Biochemist: The target is the PUA domain of rat NIP7, a protein that helps build the 60S ribosomal subunit. Its site is an exposed strand with neighboring loops and helices, and the binder is a nanobody.

Target sequence: KYKVWIKPGAEQSFLYGNHVLKSGLGRITENTSQYQGVVVYSMADVPLGFGVAAKSTQDCRKVDPMAIVVFHQADIG

Starting nanobody: QVQLVESGGGSVQAGGSLRLSCAASGKTSSIEVFGWFRQAPGKEREGVAALIVVYGETYYADSVKGRFTVSLDNAKNTVYLQMNSLKPEDTALYYCAAGDIVYERPLPRDYYDYWGQGTQVTVSA

The two are predicted to dock like this:
């Protein structure tokens, strides 16, 4: 139910197992809690894998662009 | 590093129409959402309309739904607000805004990173 979409520039990094930084975040579902499991999509709505929210939706607004916002768990690669 | 410049404001009689434009320049490739906001004297700045760039998905405040239309010319990095059936209560300073991340239901002003200077819209009875 909870989702994040990542920007094109972050797709390869995620598929190589890296966590998602705020600078790579494109869209996030309302009221996603910290440590919530999320499905990770490209901005073209292509599922890329799974992660865990490192920050809540509200906290994503407040953090530095270099802060991790999604921990990588698994991907299609 | 994103600049937004509004134009198209002015005076119009109730029932009339205006079209606002907002030209974006700078690092525009990072923009994921555009919003239009307005502020009447003595009131808080409120969200009027928003458009998610990738999908063209639009959102409207209840007070303007059916009368205002937001659109994007992606090739020109210009967002428009077509305002029809204008009412005196639409009188306000209108602002263009842009954000790097879509926080769903994107009408709150806190979701936006870049702001224009505003253009005045005055609707007389």
């Amino acid at each position: 139910k909870y989702k994040v979409w990542i920007k094109p520039g972050a797709e390869q990094s995620f598929l190589y197992g890296n966590h998602v930084l705020k600078s790579g975040l494109g869209r996030i579902t309302e009221n996603t809690s910290q440590y919530q499991g999320v499905v990770v999509y490209s901005m073209a709505d292509v599922p890329l894998g799974f992660g865990v929210a490192a920050k809540s939706t509200q906290d994503c607004r407040k953090v530095d662009p270099m802060a991790i916002v999604v921990f990588h768990q698994a991907d299609i690669g | 590093q994103v600049q937004l410049v509004e134009s198209g404001g002015g005076s119009v009689q109730a029932g009339g129409s205006l079209r606002l434009s907002c030209a974006a320049s700078g690092k525009t490739s990072s923009i994921e959402v555009f919003g239009w906001f307005r502020q009447a004297p003595g009131k808080e700045r409120e969200g009027v309309a928003a458009l998610i760039v990738v999908y063209g998905e639009t959102y409207y405040a209840d007070s303007v739904k059916g009368r205002f239309t937001v659109s994007l010319d992606n090739a020109k990095n210009t967002v428009y607000l077509q305002m029809n059936s204008l009412k005196p209560e639409d009188t306000a300073l209108y602002y263009c805004a842009a954000g790097d991340i879509v926080y769903e239901r994107p009408l709150p002003r806190d979701y936006y990173d870049y702001w224009g200077q505003g253009t005045q819209v005055t609707v007389s009875a």

How do they meet?

Structural biologist: The nanobody's CDR3 runs along the target's Gly26 to Ile28 strand and reaches Arg61, CDR2 faces Arg27 and Met43, and CDR1 meets Lys7. Numbering is sequential along each chain, not an antibody scheme. All structures and binding effects here are a prediction model's plausible guesses, not measurements.

Biochemist: What does E57N+Y59Q+Y103G+E104D do in the first round?

Structural biologist: The binder's Glu57 and Glu104 form salt bridges with the target's Arg27, which Tyr59 grazes, while Tyr103 rests against the target's Ile28 and Arg61. The set is predicted to diminish binding sharply. No reliable pose emerges, and blame can't be divided.

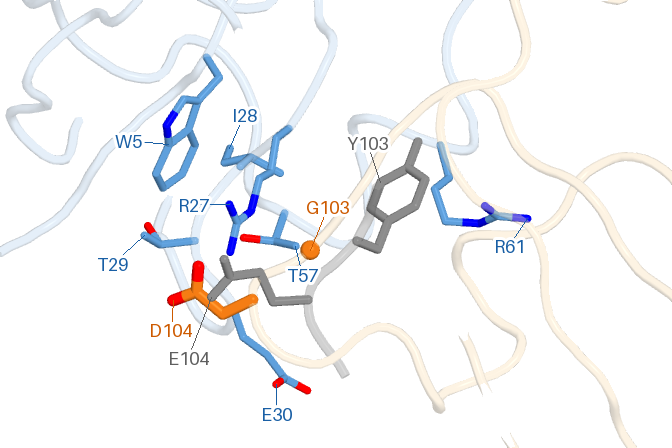
E104D and Y103G near target Arg27, Ile28 and Arg61, with old side chains gray, new ones orange and target residues blue. Each close-up shows one of several predicted models, with close polar atoms joined by dashes; the text follows the consensus of the predictions, so the two can differ.

Biochemist: And Y55F, in CDR2?

Structural biologist: Tyr55 lies against the target's Arg27 and hydrogen-bonds to the Met43 backbone. Removing its hydroxyl is predicted to boost binding greatly. Phe55 nestles among Trp5, Arg27, Met43 and Asp45, suggesting that this patch prefers a nonpolar ring to that hydrogen bond. This becomes the working design.

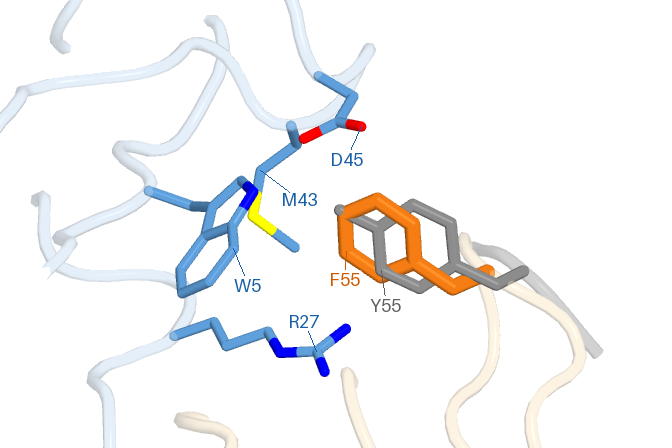
Y55F with target Trp5, Arg27, Met43 and Asp45.

Biochemist: What about I101V+V102Y+P108N+Y111D, in CDR3?

Structural biologist: Ile101 touches the target's Lys22 and Leu25. Val102 leans on Arg27 and pairs backbones with Gly26 and Ile28. Pro108 has no lasting partner, and Tyr111 meets Arg61. Together the mutations are predicted to boost binding, and all are carried forward. Val101 keeps Leu25, Tyr102 keeps the valine's contacts, Asn108 stays free, and Asp111 forms a salt bridge with Arg61. The binder's Tyr103 gains a hydrogen bond to the target's Cys60 backbone, though Glu57 loses its bridge. No single mutation can be credited from this round.

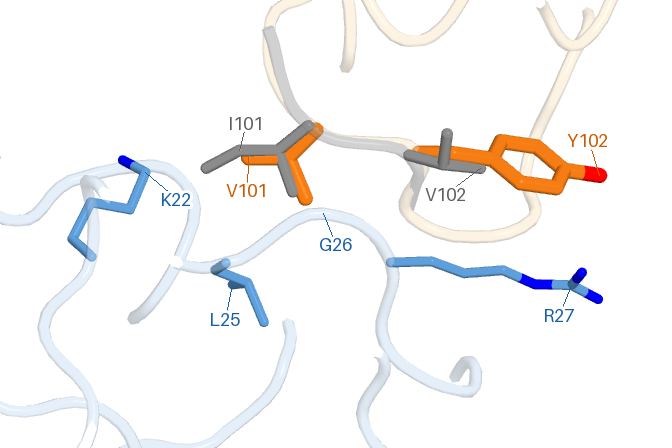
V102Y and I101V with target Lys22, Leu25, Gly26 and Arg27.

Biochemist: Next is F55K+Y102E+Y103Q+D111P.

Structural biologist: Here Phe55 touches the target's Met43, Tyr102 covers Arg27, Tyr103 fits among Ile28, Thr57, Cys60 and Arg61, and Asp111 pairs with Arg61. This combination is predicted to diminish binding severely. Lys55 bridges to Asp45 but sits near the like-charged Arg27. Glu102 pairs with Arg27 while the binder's Glu104 loses it, and Gln103 and the Pro111 backbone hydrogen-bond to Arg61. These polar links probably can't replace the rings' packing.

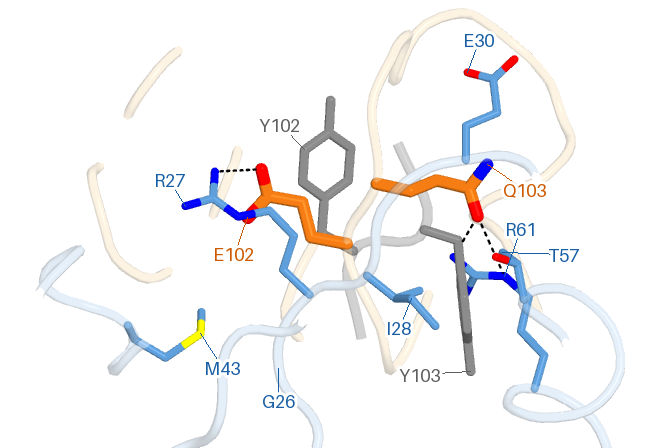
Y103Q and Y102E with target Arg27, Ile28, Thr57 and Arg61.

Biochemist: And Y102E alone?

Structural biologist: Tyr102 lies over the target's Arg27, its backbone bonded to Gly26 and Ile28. Glutamate is predicted to diminish binding. It keeps those contacts and adds a salt bridge to Arg27, but an exposed ion pair may be worth less than a ring against the arginine.

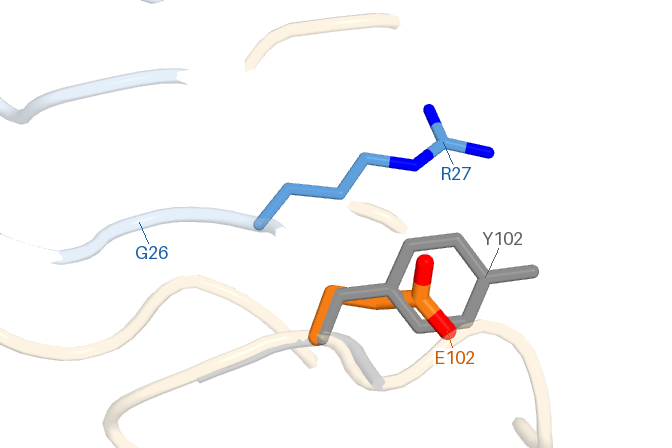
Y102E with target Gly26 and Arg27.

Biochemist: What happens with V54A?

Structural biologist: Val54 touches the target's Met43. Trimming it is predicted to boost binding, so it joins the working design. Ala54 still touches Met43, and the contacts don't explain the gain; perhaps a smaller group fits more easily.

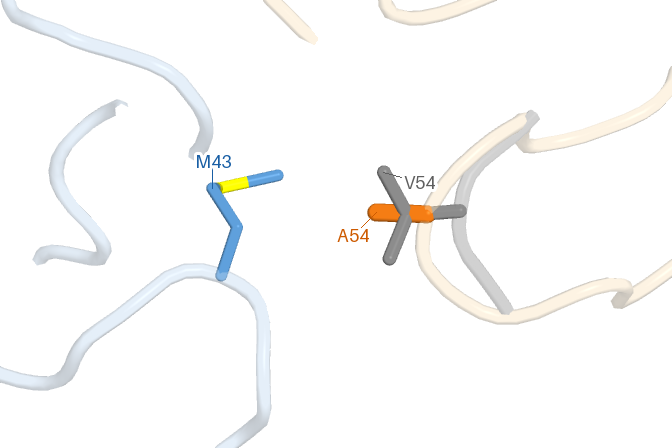
V54A with target Met43.

Biochemist: How about R105P?

Structural biologist: Arg105 rests against the target's Glu30, near the like-charged Arg61. Proline is predicted to diminish binding greatly. It finds no stable partner, and the binder's Tyr102 loses its backbone bond to Ile28, so its rigid ring may distort the loop.

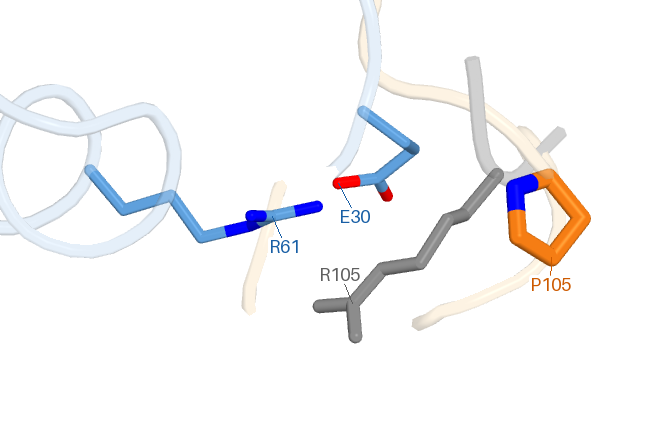
R105P with target Glu30 and Arg61.

Biochemist: What does Y103I do?

Structural biologist: Tyr103 contacts the target's Ile28, Cys60 and Arg61, and hydrogen-bonds to the Cys60 backbone. This swap is predicted to diminish binding steeply. Ile103 touches Thr57 and Arg61 but misses Ile28 and Cys60, presumably for want of tyrosine's reach and hydroxyl.

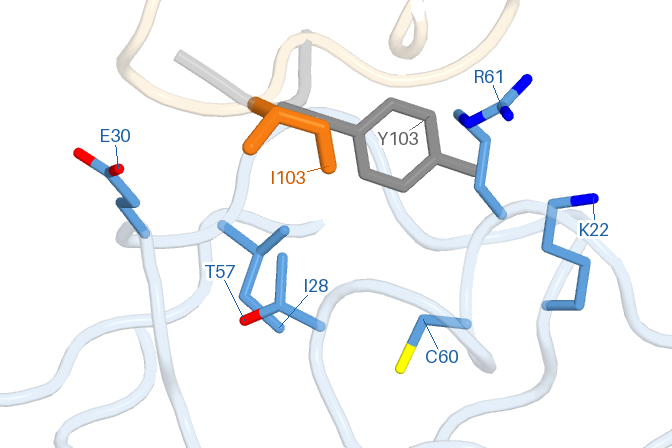
Y103I with target Ile28, Thr57, Cys60 and Arg61.

Biochemist: And Y102H?

Structural biologist: It replaces the ring covering the target's Arg27, and is predicted to diminish binding. His102 keeps the same partners, so the contacts give no explanation. A smaller, more polar ring may cover the arginine less well.

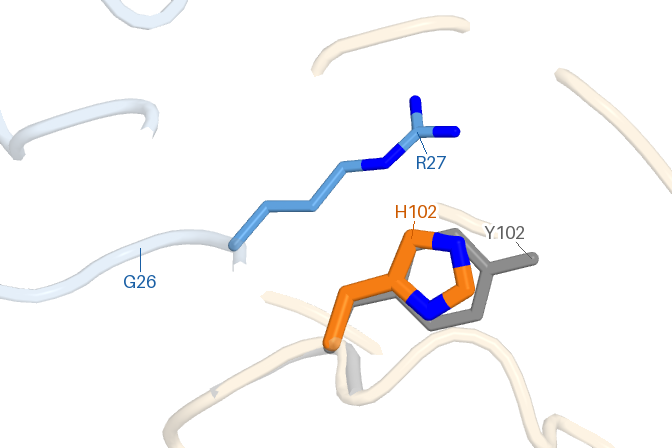
Y102H with target Gly26 and Arg27.

Biochemist: Then Y103L?

Structural biologist: Again the outgoing tyrosine meets the target's Ile28, Cys60 and Arg61. Leucine is predicted to diminish binding, though less than isoleucine. It too reaches only Thr57 and Arg61, and the binder's Asp113 takes over the Arg61 salt bridge from Asp111. Hydrophobicity alone seems insufficient here.

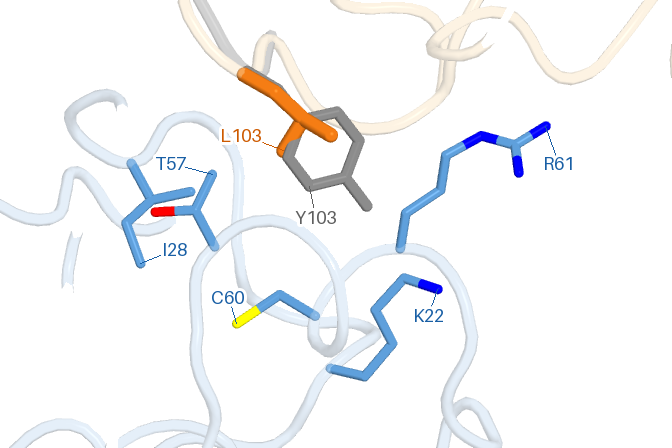
Y103L with target Ile28, Thr57, Cys60 and Arg61.

Biochemist: What about V101H+Y102Q+Y103E+R105W?

Structural biologist: In order, the old residues touch the target's Leu25, Arg27, the pocket between Ile28 and Arg61, and Glu30. Changing them together is predicted to diminish binding drastically. There is no trustworthy pose to inspect, though losing both tyrosines is a plausible cause.

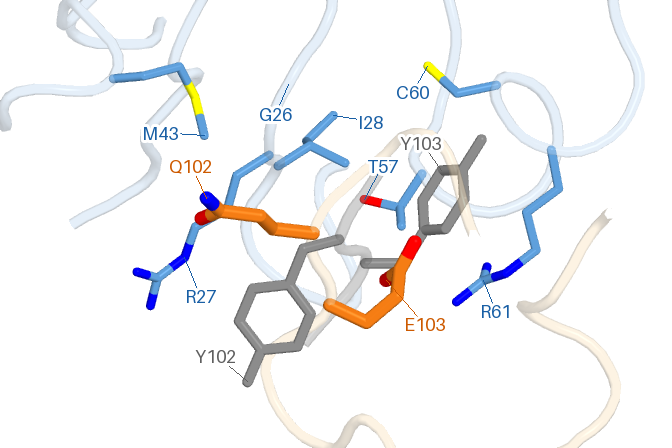
Y103E and Y102Q, laid onto the working design's pose, with target Arg27, Ile28, Cys60 and Arg61.

Biochemist: Now S30G+F55Y+E57S+Y103W.

Structural biologist: Ser30's backbone bonds to the target's Lys7, Phe55 occupies the Trp5 and Met43 patch, Glu57 skims Arg27, and Tyr103 bonds to Cys60. The group is predicted to diminish binding heavily. Gly30 keeps its bond, Ser57 has no regular partner, and Tyr55 retains only Arg27. Trp103 spreads to Lys22 and Leu25 but lacks the Cys60 hydrogen bond, and the binder's Tyr102 loses its backbone bond to Ile28. Undoing Y55F probably contributes, so tryptophan's share is unclear.

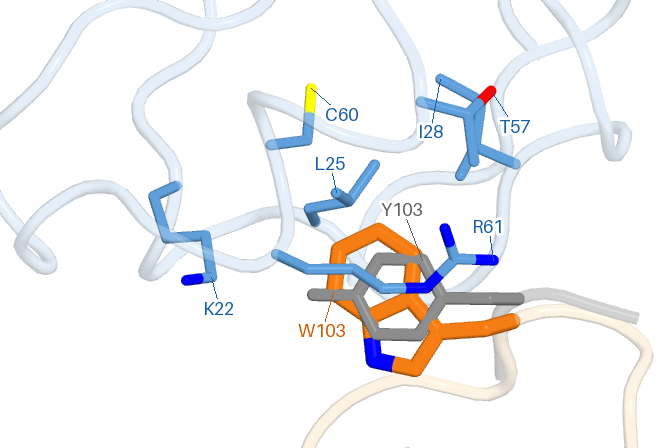
Y103W with target Lys22, Leu25, Ile28, Thr57, Cys60 and Arg61.

Biochemist: What comes of V101L?

Structural biologist: Val101 touches just the target's Leu25. The longer side chain is predicted to diminish binding. Leu101 additionally reaches Gly26 and Arg27, so lost contacts aren't the explanation; it may crowd the strand.

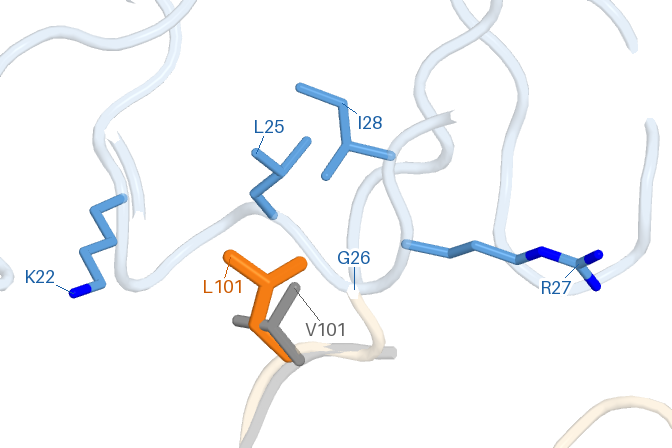
V101L with target Leu25, Gly26 and Arg27.

Biochemist: And Y102V, restoring the starting residue?

Structural biologist: That removes the ring from the target's Arg27, and is predicted to diminish binding strongly. Val102 keeps the backbone pairing and still touches Arg27, but the binder's Tyr103 loses its Cys60 hydrogen bond, and Glu104 sits near the target's like-charged Glu30. Tyr102 probably helps position its neighbors, which suggests it contributed in round three.

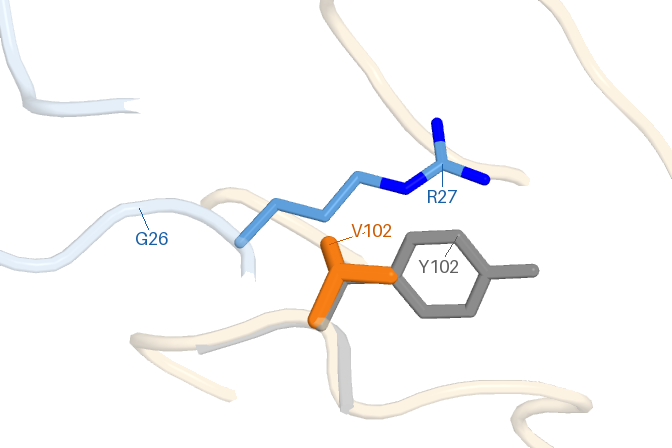
Y102V with target Gly26 and Arg27.

Biochemist: How does E104I fare?

Structural biologist: Glu104 lies along the target's Arg27, Ile28 and Thr29, with a salt bridge to Arg27 and a hydrogen bond to the Glu30 backbone. Isoleucine is predicted to diminish binding markedly. It still touches Arg27 and Thr29 but can make neither polar link, the likely cost, even though the binder's Glu57 regains its bridge.

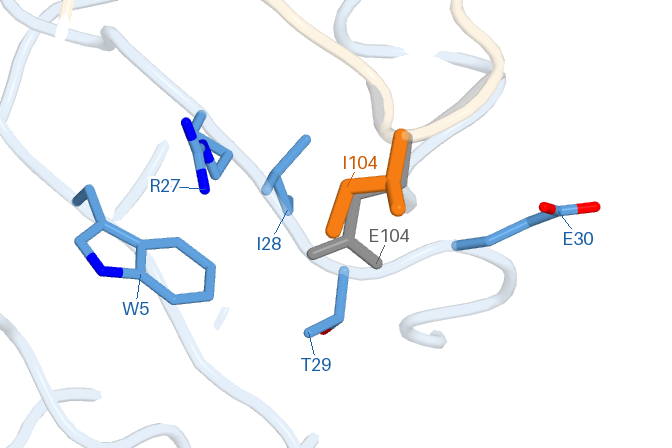
E104I with target Arg27, Ile28, Thr29 and Glu30.

Biochemist: What of Y103T?

Structural biologist: Tyr103 spans the target's pocket from Ile28 to Cys60 and Arg61. Threonine is predicted to diminish binding greatly, with no dependable pose. It has a hydroxyl, but presumably on too short a side chain to do tyrosine's job.

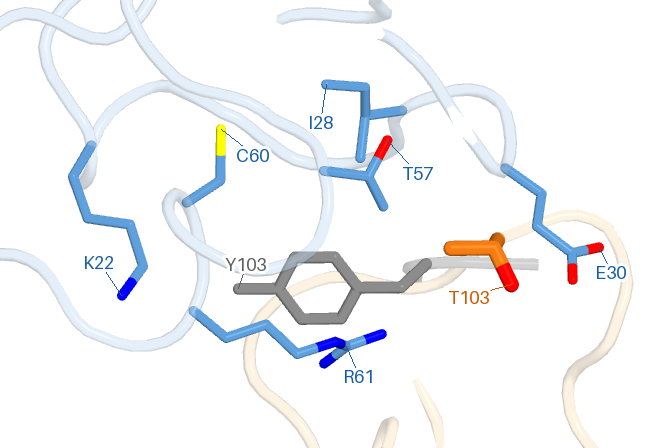
Y103T with target Ile28, Cys60 and Arg61.

Biochemist: Next, A54S+F55L+E104D+D111S.

Structural biologist: Ala54 and Phe55 share the target's Met43, while Glu104 and Asp111 pair with Arg27 and Arg61. These mutations are predicted to diminish binding sharply. Ser54 only brushes Met43, and Leu55 only brushes Arg27. Asp104 keeps both polar links but loses the packing, and Ser111 offers Arg61 just a hydrogen bond. Thinner contact throughout is a likely reason.

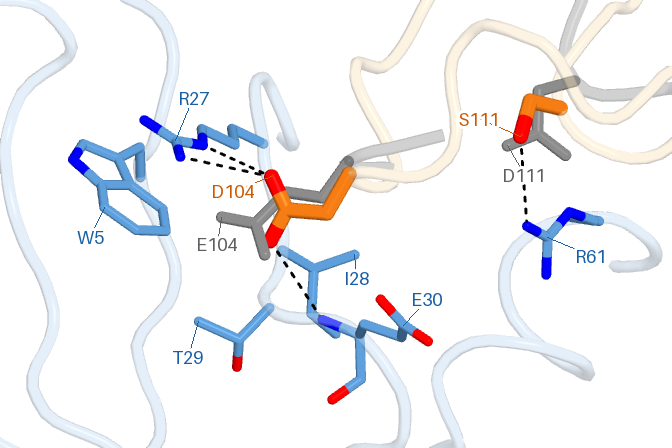
E104D and D111S with target Arg27, Glu30 and Arg61.

Biochemist: And S30D+V101I+Y102I+D111S?

Structural biologist: The outgoing residues meet the target's Lys7, Leu25, Arg27 and Arg61, respectively. Their replacement is predicted to diminish binding severely. Asp30 keeps the backbone bond, Ile101 adds Lys22, and Ser111 hardly reaches Arg61. Ile102 preserves the strand pairing, but the binder's Tyr103 loses its Cys60 bond, as with Y102V. The missing ring is a suspect, though it isn't isolated here.

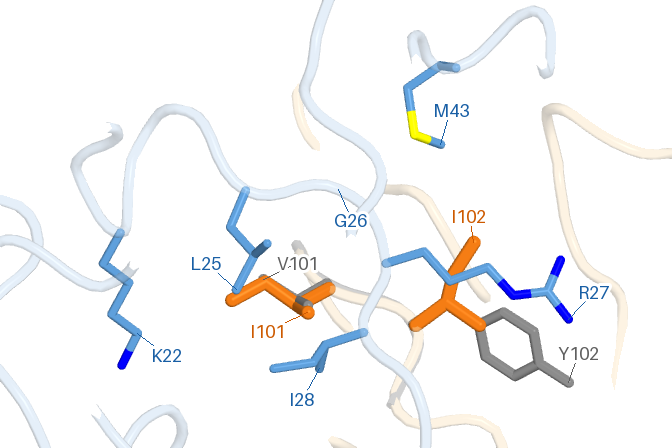
Y102I and V101I with target Lys22, Leu25, Gly26 and Arg27.

Biochemist: What about D100E+V101T+Y103R+D111S?

Structural biologist: Asp100's backbone bonds to the target's Lys7, Val101 touches Leu25, and Tyr103 and Asp111 both engage Arg61. The set is predicted to diminish binding drastically. No credible pose results, so I can only speculate that placing an arginine near Arg61 while removing its acidic partner is unfavorable.

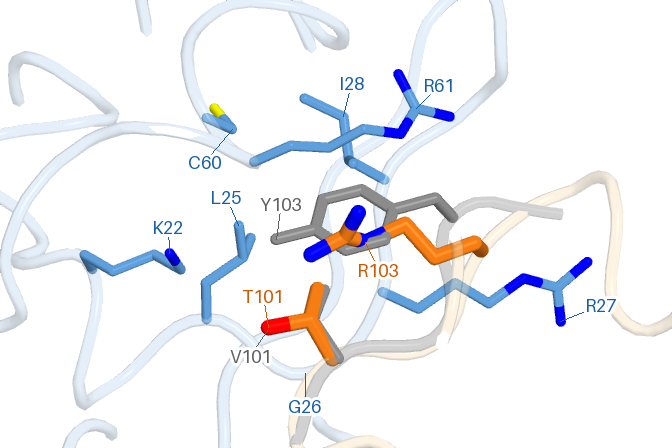
Y103R and V101T, laid onto the working design's pose, with target Leu25, Ile28, Cys60 and Arg61.

Biochemist: Which design comes out best overall?

Structural biologist: The working design from round six, carrying V54A+Y55F+I101V+V102Y+P108N+Y111D. Its modelled interface is confident, and it is predicted to bind far better than the start.

Final nanobody: QVQLVESGGGSVQAGGSLRLSCAASGKTSSIEVFGWFRQAPGKEREGVAALIVAFGETYYADSVKGRFTVSLDNAKNTVYLQMNSLKPEDTALYYCAAGDVYYERPLNRDDYDYWGQGTQVTVSA

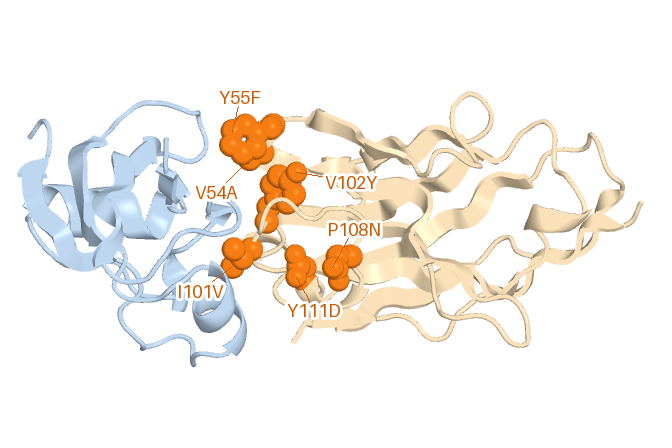
The final complex, with the target pale blue, the binder pale orange and side chains that differ from the start as orange spheres.

Biochemist: So what does this target want from a binder?

Structural biologist: The predictions favor a CDR3 whose backbone pairs with the target's Gly26 and Ile28. The binder's Tyr102 covers Arg27, Tyr103 fills the pocket by Ile28 and Arg61 while bonding to Cys60, and Glu104 links Arg27 with the Glu30 backbone. In CDR2, they favor small Ala54 and a hydroxyl-free ring, Phe55, by the target's Met43 and Trp5. A compact Val101 suits Leu25. Asp111 complements Arg61, although it is never tested alone, and the binder's backbone at 30 and 100 holds Lys7.

They disfavor smaller replacements for either tyrosine, leucine at 101, isoleucine at 104 and proline at 105. They also caution against trading a ring for a salt bridge just because the target offers an arginine.